Improving a minibinder against Rpl27a

The target is Rpl27a from Enterocytozoonidae: MIFEKNMIVVMTKGRMASKKAVVLSVIDESYVIVAGINRIPYKVKEHMAEWQKKKAEKFLTFVKRVNVKHLIATRYVLETSLPNIVEGKDISNVAVKSEVNKEANKVLKEVLDSNECAFLFKEMNIKA

The starting binder has this sequence: GEEESSEKLEEIIDEIYEYLIIMIIKIRQALESGDADEEIILNKKKIQKIVELILEEVDKVKSIKDAKEFLRIVKQLFNQ

This is the structural model for those sequences.
């Protein structure tokens, strides 16, 4: 399977296993940089406490360099080409990674709000 | 309409796709926990390859009837 920018992938290993992500950049045959979805907003209900309402509204993303062996490629590709937010940046540096993630968060929130790719924002429920 | 039928087909295909992906993840996690003997490991790797091949074939399903039957079979496999 060939991994390409804007391809939707699924993480299979580590803390983010089962999380969906999009390929931001292909480094080589073994590694890509992805922006993934950690938490999507869920419906705020009137009976929720204030701290629960704030938690429900959070949209959390991550950026990570990942070995392709730990990804499943999917048939889904984003129609809107993502900006090249990782170009020339070394995400092994924590501050740079945080900055890239802030940019990725903004871009992915726009994709969520536009309802462009429902698969990316649909959480998979892995039950025992 | 034809557009409505295409949307229903895509929904069924997406559901099949998600079940197959979850199966692959569970198999990979089982292989990584990794205290099984070699015969069990080889069997799980064969099953993983079969599910990955099935995943590539999902897009070829063109009718709602075939997609519903495919989904039924996949759900049975998932619940084993």

All structures and binding effects described here are computed, and would need confirming by experiment.

If Y17A/I21L/L55V is engineered into the binder, the target is predicted to find it a far looser partner. In the starting design, our first parent sequence, binder Y17 lies against target T74, R75, Y76 and F119 and hydrogen bonds to the R75 backbone. Binder I21 meets target V10, I72 and M124, while binder L55 grazes I72. The mutant cannot be placed reliably on the target. Losing the broad aromatic ring is a plausible cause, but none of the three mutations is isolated.

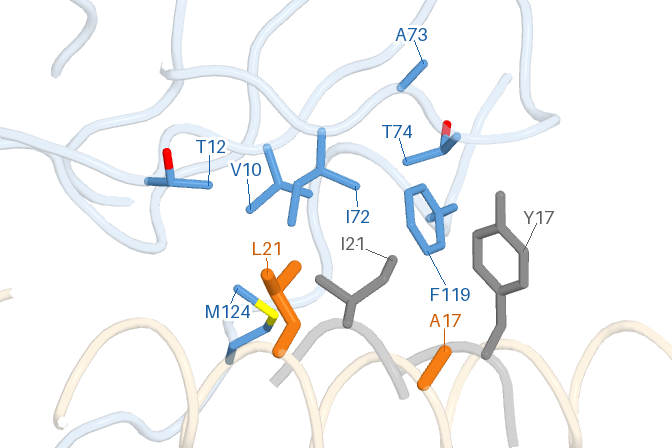
Binder mutations Y17A and I21L near target V10, I72, T74, F119 and M124, with old side chains gray, new ones orange and target residues blue. Throughout, dashed lines are the polar contacts of just the one model drawn; some don't hold up in repeat predictions, and the text doesn't count them.

For the I21H/E32W/E56I mutant, we'd expect much weaker binding than the parent's. Binder I21 gives way to a polar ring, binder E32 to a bulky tryptophan beside target K13, and binder E56 has no stable contact to lose. No convincing bound structure emerges, so we can only infer that histidine may suit the greasy patch of target V10, I72 and M124 poorly.

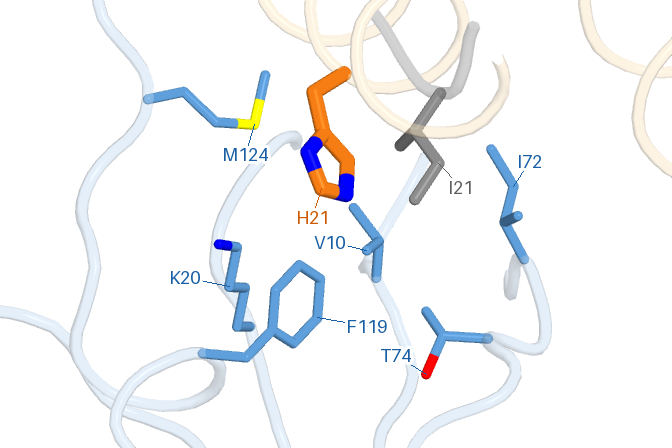
Binder mutation I21H among target V10, I72, F119 and M124.

The interface of the E18D mutant is likely about as good as the parent's. Binder E18 forms salt bridges with target K20 and K122. Aspartate keeps the charge but is one carbon shorter, and rests against target M124 instead. Other contacts come and go, perhaps offsetting the lost bridges. The parent sequence stays.

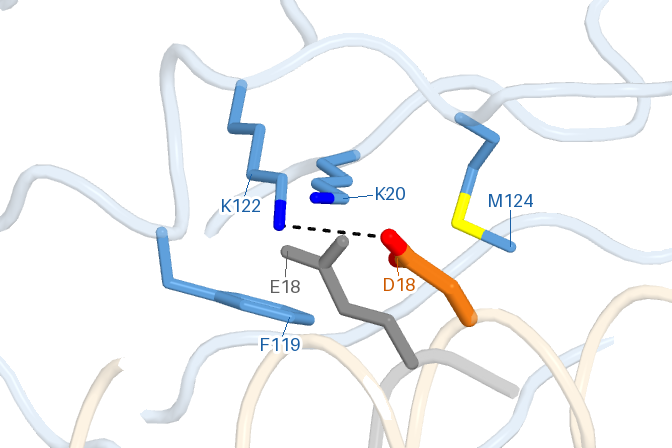
Binder mutation E18D with target K20, F119, K122 and M124.

In the predictions, I24L seems binding-neutral. Isoleucine and leucine are equally large and differ only in branching, and either one at binder position 24 sits against target I72. The mutation is not kept.

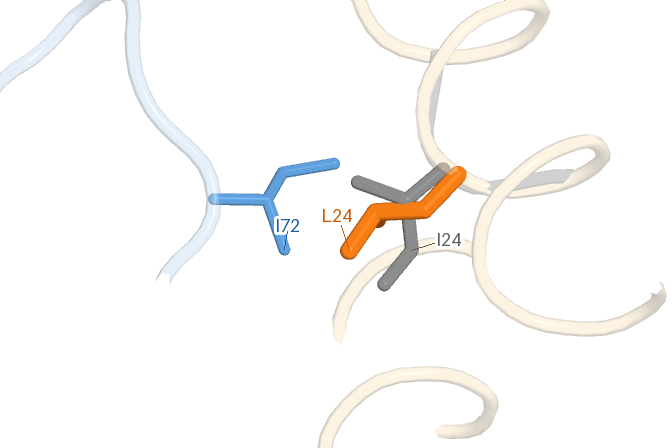
Binder mutation I24L beside target I72.

Introducing E18D/I21L/E32N lowers the binder's predicted affinity. These mutations alter the residues facing target K20 and K122, the hydrophobic patch, and target K13, and the resulting model is too uncertain to read contacts from. Since E18D alone is neutral, suspicion falls on the other two or on the combination.

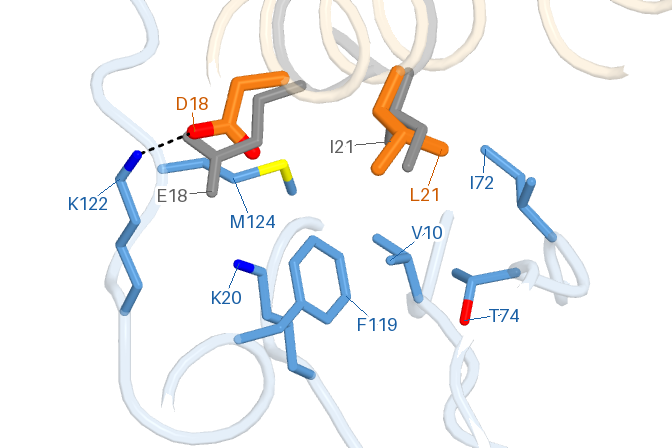
Binder mutations E18D and I21L near target V10, K20, I72, K122 and M124.

With I25K/E56W built in, the binder is expected to be a looser partner. Binder I25 nestles against target T12, S18 and I126, whereas binder E56 makes no lasting contact. The mutant has no dependable placement. Burying a lysine's charge is generally costly and may be the trouble here, though the tryptophan cannot be cleared.

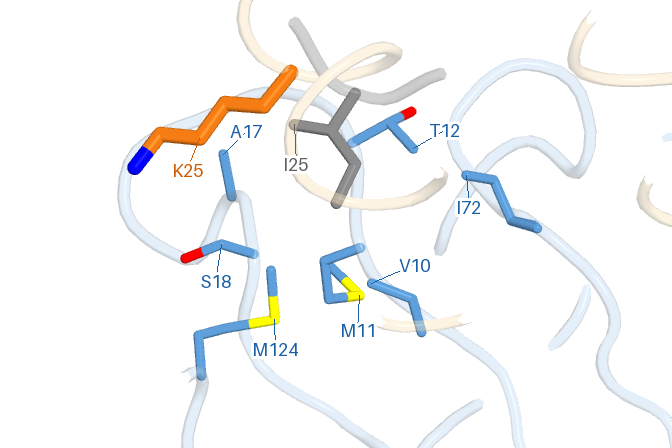
Binder mutation I25K among target V10, T12, S18 and I72.

For E10R/I21E/E32A, we'd expect binding far weaker than the parent's. Binder E10 pairs with target R75, so arginine would turn an attraction into a repulsion. Glutamate at binder position 21 brings charge to the hydrophobic patch, and alanine at 32 trims the side chain touching target K13. Any of these could contribute, and there is no trustworthy complex to decide among them.

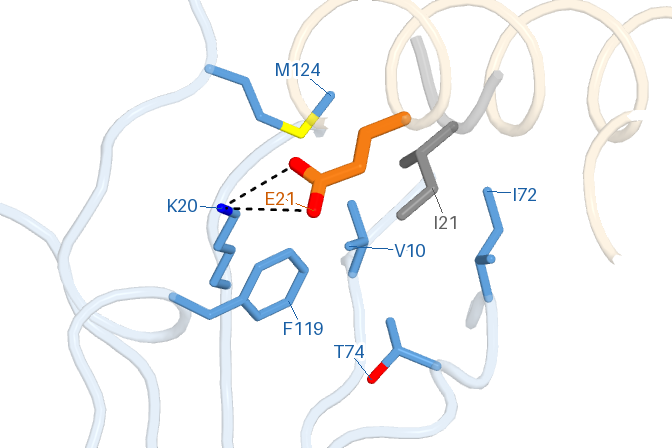
Binder mutation I21E with target V10, K20, I72, F119 and M124.

The modelled interface of D59E is likely better than the parent's. On the binder's second helix, D59 forms a salt bridge with target R75, yet the longer glutamate only brushes that arginine, so the local contacts don't explain the gain. Elsewhere, binder E10 trades its bridge to target R75 for a backbone hydrogen bond with target Y76, and binder D14 and L55 settle against target F119 and I72 respectively, while some other contacts lapse. The benefit may lie in this rearrangement. The mutant becomes the parent sequence.

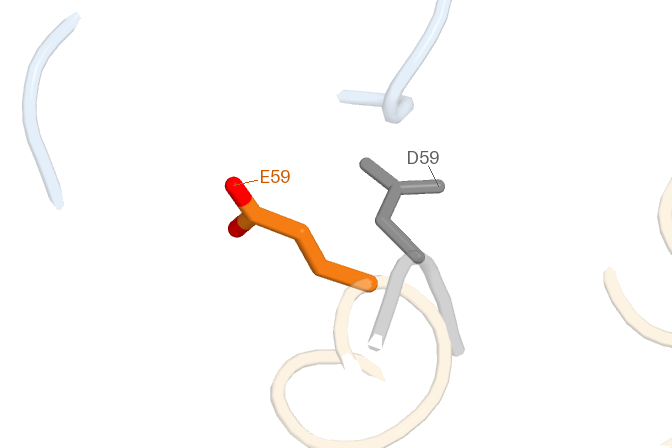
Binder mutation D59E, with the old binder laid onto the new pose.

Q29V appears to make no real difference to predicted binding. Neither glutamine nor valine at binder position 29 keeps in touch with the target in this pose, and the parent sequence stays.

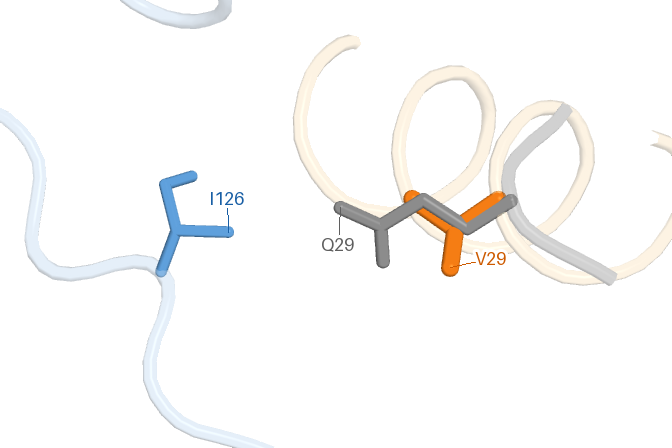
Binder mutation Q29V with target I126.

Introducing I21L/I22H/Q29V raises the predicted affinity. The binder shifts on the target. Its L21 now lies against target T74 and F119, in place of V10, I72 and M124, and binder I25 takes over V10 and I72. Binder H22 retains target M124 but lets go of I126, and binder V29 gains a seat on target T12, A17 and S18.

Q29V alone is neutral, and I21L appears in two mutants that fare poorly, so their value probably depends on the surrounding sequence and the pose. No one mutation can take the credit, and all three enter the parent sequence.

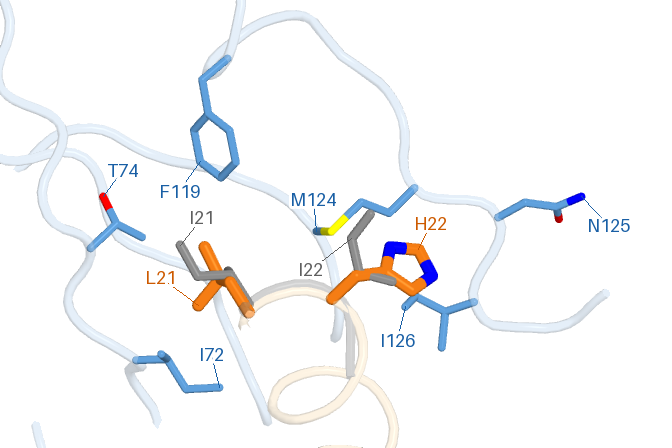
Binder mutations I21L and I22H near target T74, F119, M124 and I126, with the old binder laid onto the new pose.

If E32N is engineered in, the target is predicted to find an essentially unchanged partner. In the shifted pose, binder E32 hydrogen bonds to target T12 and H70. Asparagine gives up H70 but bonds to both the side chain and backbone of T12, apparently an even trade. It is not adopted.

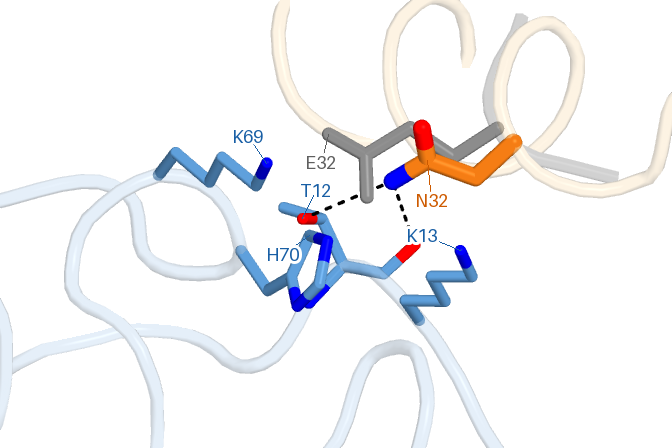
Binder mutation E32N with target T12, K13, K69 and H70.

For E32A/E59D, we'd expect binding on par with the parent's. Alanine removes the hydrogen bonds at binder position 32 and touches only target K13. At binder position 59, either acid forms a salt bridge with target R75 in this pose. Unless the two effects cancel, neither those hydrogen bonds nor the acid's length matters much here. The parent sequence stays.

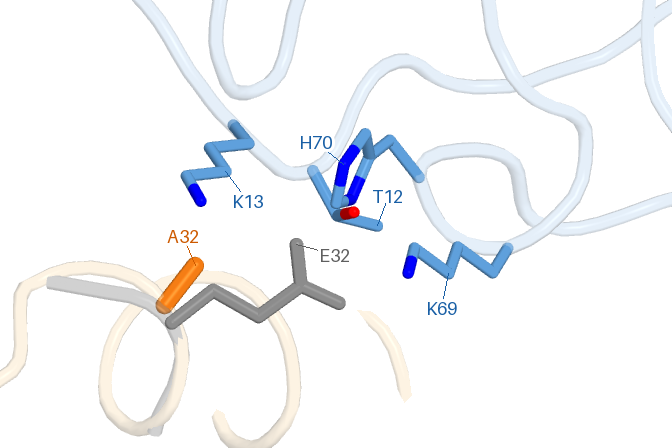
Binder mutation E32A with target T12, K13, K69 and H70.

The computed interface of L21M is likely far worse than the parent's. Binder L21 touches both target T74 and F119, but methionine keeps only F119, and new contacts from binder H22 to target K20 and F119 do not make up for the change. Both side chains are hydrophobic, so this single mutation suggests that shape matters: branched leucine may fill the site better than slender, flexible methionine.

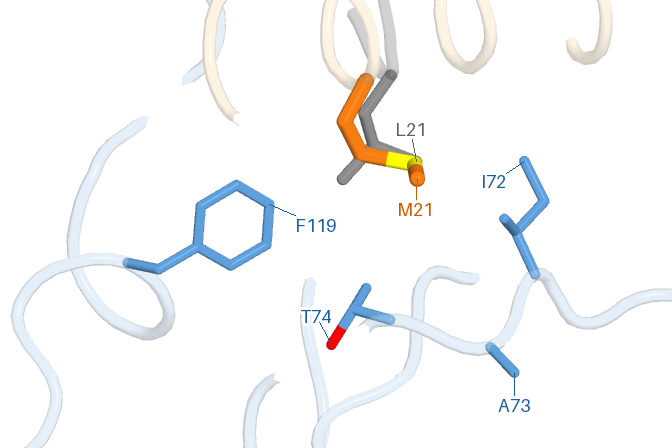
Binder mutation L21M among target I72, A73, T74 and F119.

I13V seems neutral for modelled binding. With or without the extra methyl group, binder residue 13 only skims target R75, so there is presumably little to gain or lose. The parent sequence keeps isoleucine.

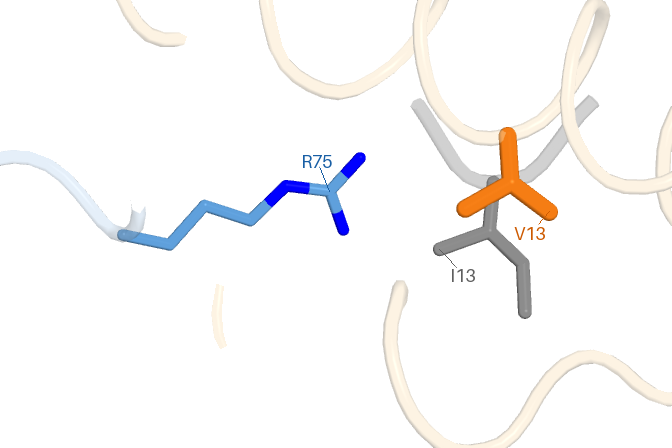
Binder mutation I13V beside target R75.

Introducing I25V/E32N/L42A increases the computed affinity. Although smaller, binder V25 keeps isoleucine's contacts with target V10, I72, M124 and I126, and adds S18. Binder N32 again bonds to the side chain and backbone of target T12, and binder position 42 has no steady contact either way. Binder H22 gains a hydrogen bond to the backbone of target M124, binder Y17 meets target T74, and binder E10 pairs with target R75. Valine may let the helix settle closer, but it is not isolated, and we know only that E32N alone is neutral. All three are carried forward.

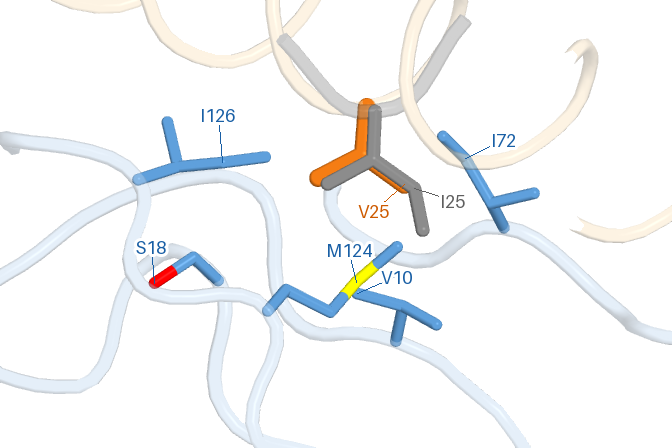
Binder mutation I25V among target V10, S18, I72, M124 and I126.

With G1S/I24L built in, the binder is predicted to be a tighter partner. Binder I24 by now hardly reaches target I72, and leucine restores that packing. This could explain why I24L is neutral in the starting design, where isoleucine already makes the contact. Binder residue 1 has no steady hold on the target, though a contribution from serine cannot be excluded. Both mutations join the parent sequence.

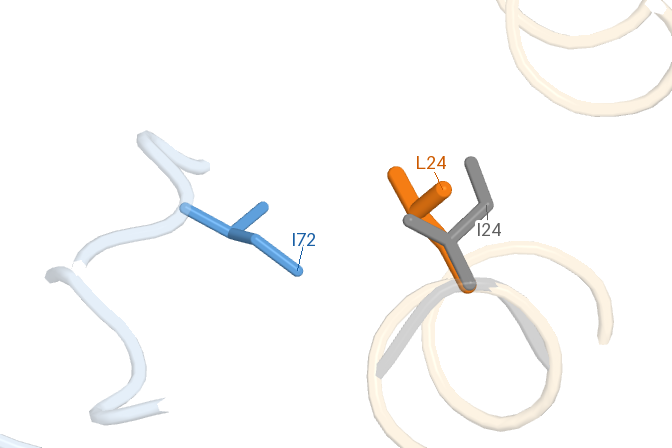
Binder mutation I24L next to target I72.

For E18D/D35R/V61A, we'd expect weaker binding than the parent's. Binder E18 leans on target F119 and pairs with K122; aspartate exchanges both for a hydrogen bond to target Y76. In the binder's loops, R35 reaches the backbone of target A128, while position 61 stays out of contact. Binder E10, D14 and Y17 also lose interactions with target R75, Y76 and T74 respectively. These losses may outweigh the new bonds, but E18D, neutral earlier, cannot be singled out.

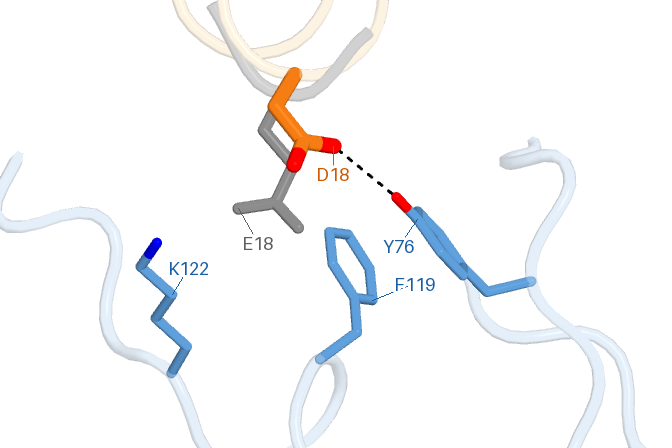
Binder mutation E18D with target Y76, F119 and K122.

The predicted interface of K26A/V29I/F70L is roughly equal to the parent's. Alanine at binder position 26 largely withdraws from target I126, binder I29 swaps target A128 for S18, and binder position 70 makes no steady contact. A few neighbouring contacts also disappear at little apparent cost, which suggests some tolerance in this region. The parent sequence stays.

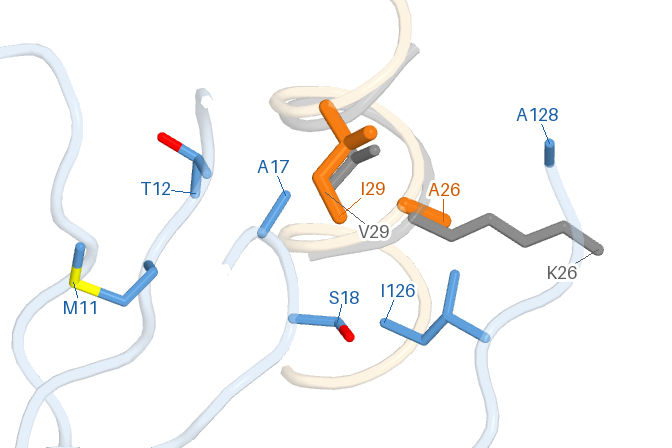
Binder mutations K26A and V29I near target T12, A17, S18, I126 and A128.

The best design carries G1S/I21L/I22H/I24L/I25V/Q29V/E32N/L42A/D59E. Its interface is modelled with confidence, and it is predicted to bind far better than the starting design.

Its sequence is: SEEESSEKLEEIIDEIYEYLLHMLVKIRVALNSGDADEEIIANKKKIQKIVELILEEVEKVKSIKDAKEFLRIVKQLFNQ

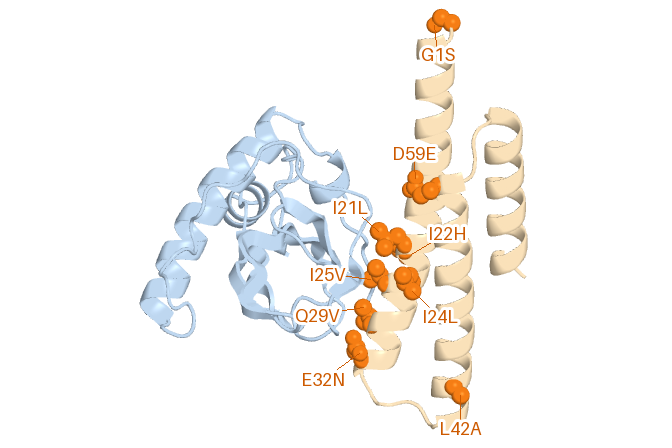
The final complex, with the target pale blue, the binder pale orange and side chains that differ from the start as orange spheres.

Against this target, the predictions favor a binder whose first helix presents a row of branched hydrophobic side chains. Binder L21 fits target T74, F119 and M124, and binder L24 reaches target I72. Binder V25 sits among target V10, S18, I72, M124 and I126, and binder V29 covers target T12, A17 and A128. Beside this row, the favored design keeps Y17 against target residues 74 to 76, and uses H22 and R28 both to pack and to hydrogen bond to the target's backbone.

Polar residues complete the edges. The binder's acidic E10, D14 and E59 pair with target R75, its E18 pairs with target K122, and its N32 bonds to target T12, although position 32 tolerates glutamate or alanine too.

The clearest thing to avoid is methionine in place of binder L21. The predictions also disfavor mutants that put histidine or glutamate at binder position 21, put lysine at 25, remove the ring at 17 or reverse the charge at 10, though each of these comes only in combination. Above all, they favor side chains that fit together in one pose, so a conservative mutation that does nothing in one parent sequence can be worth trying in the next.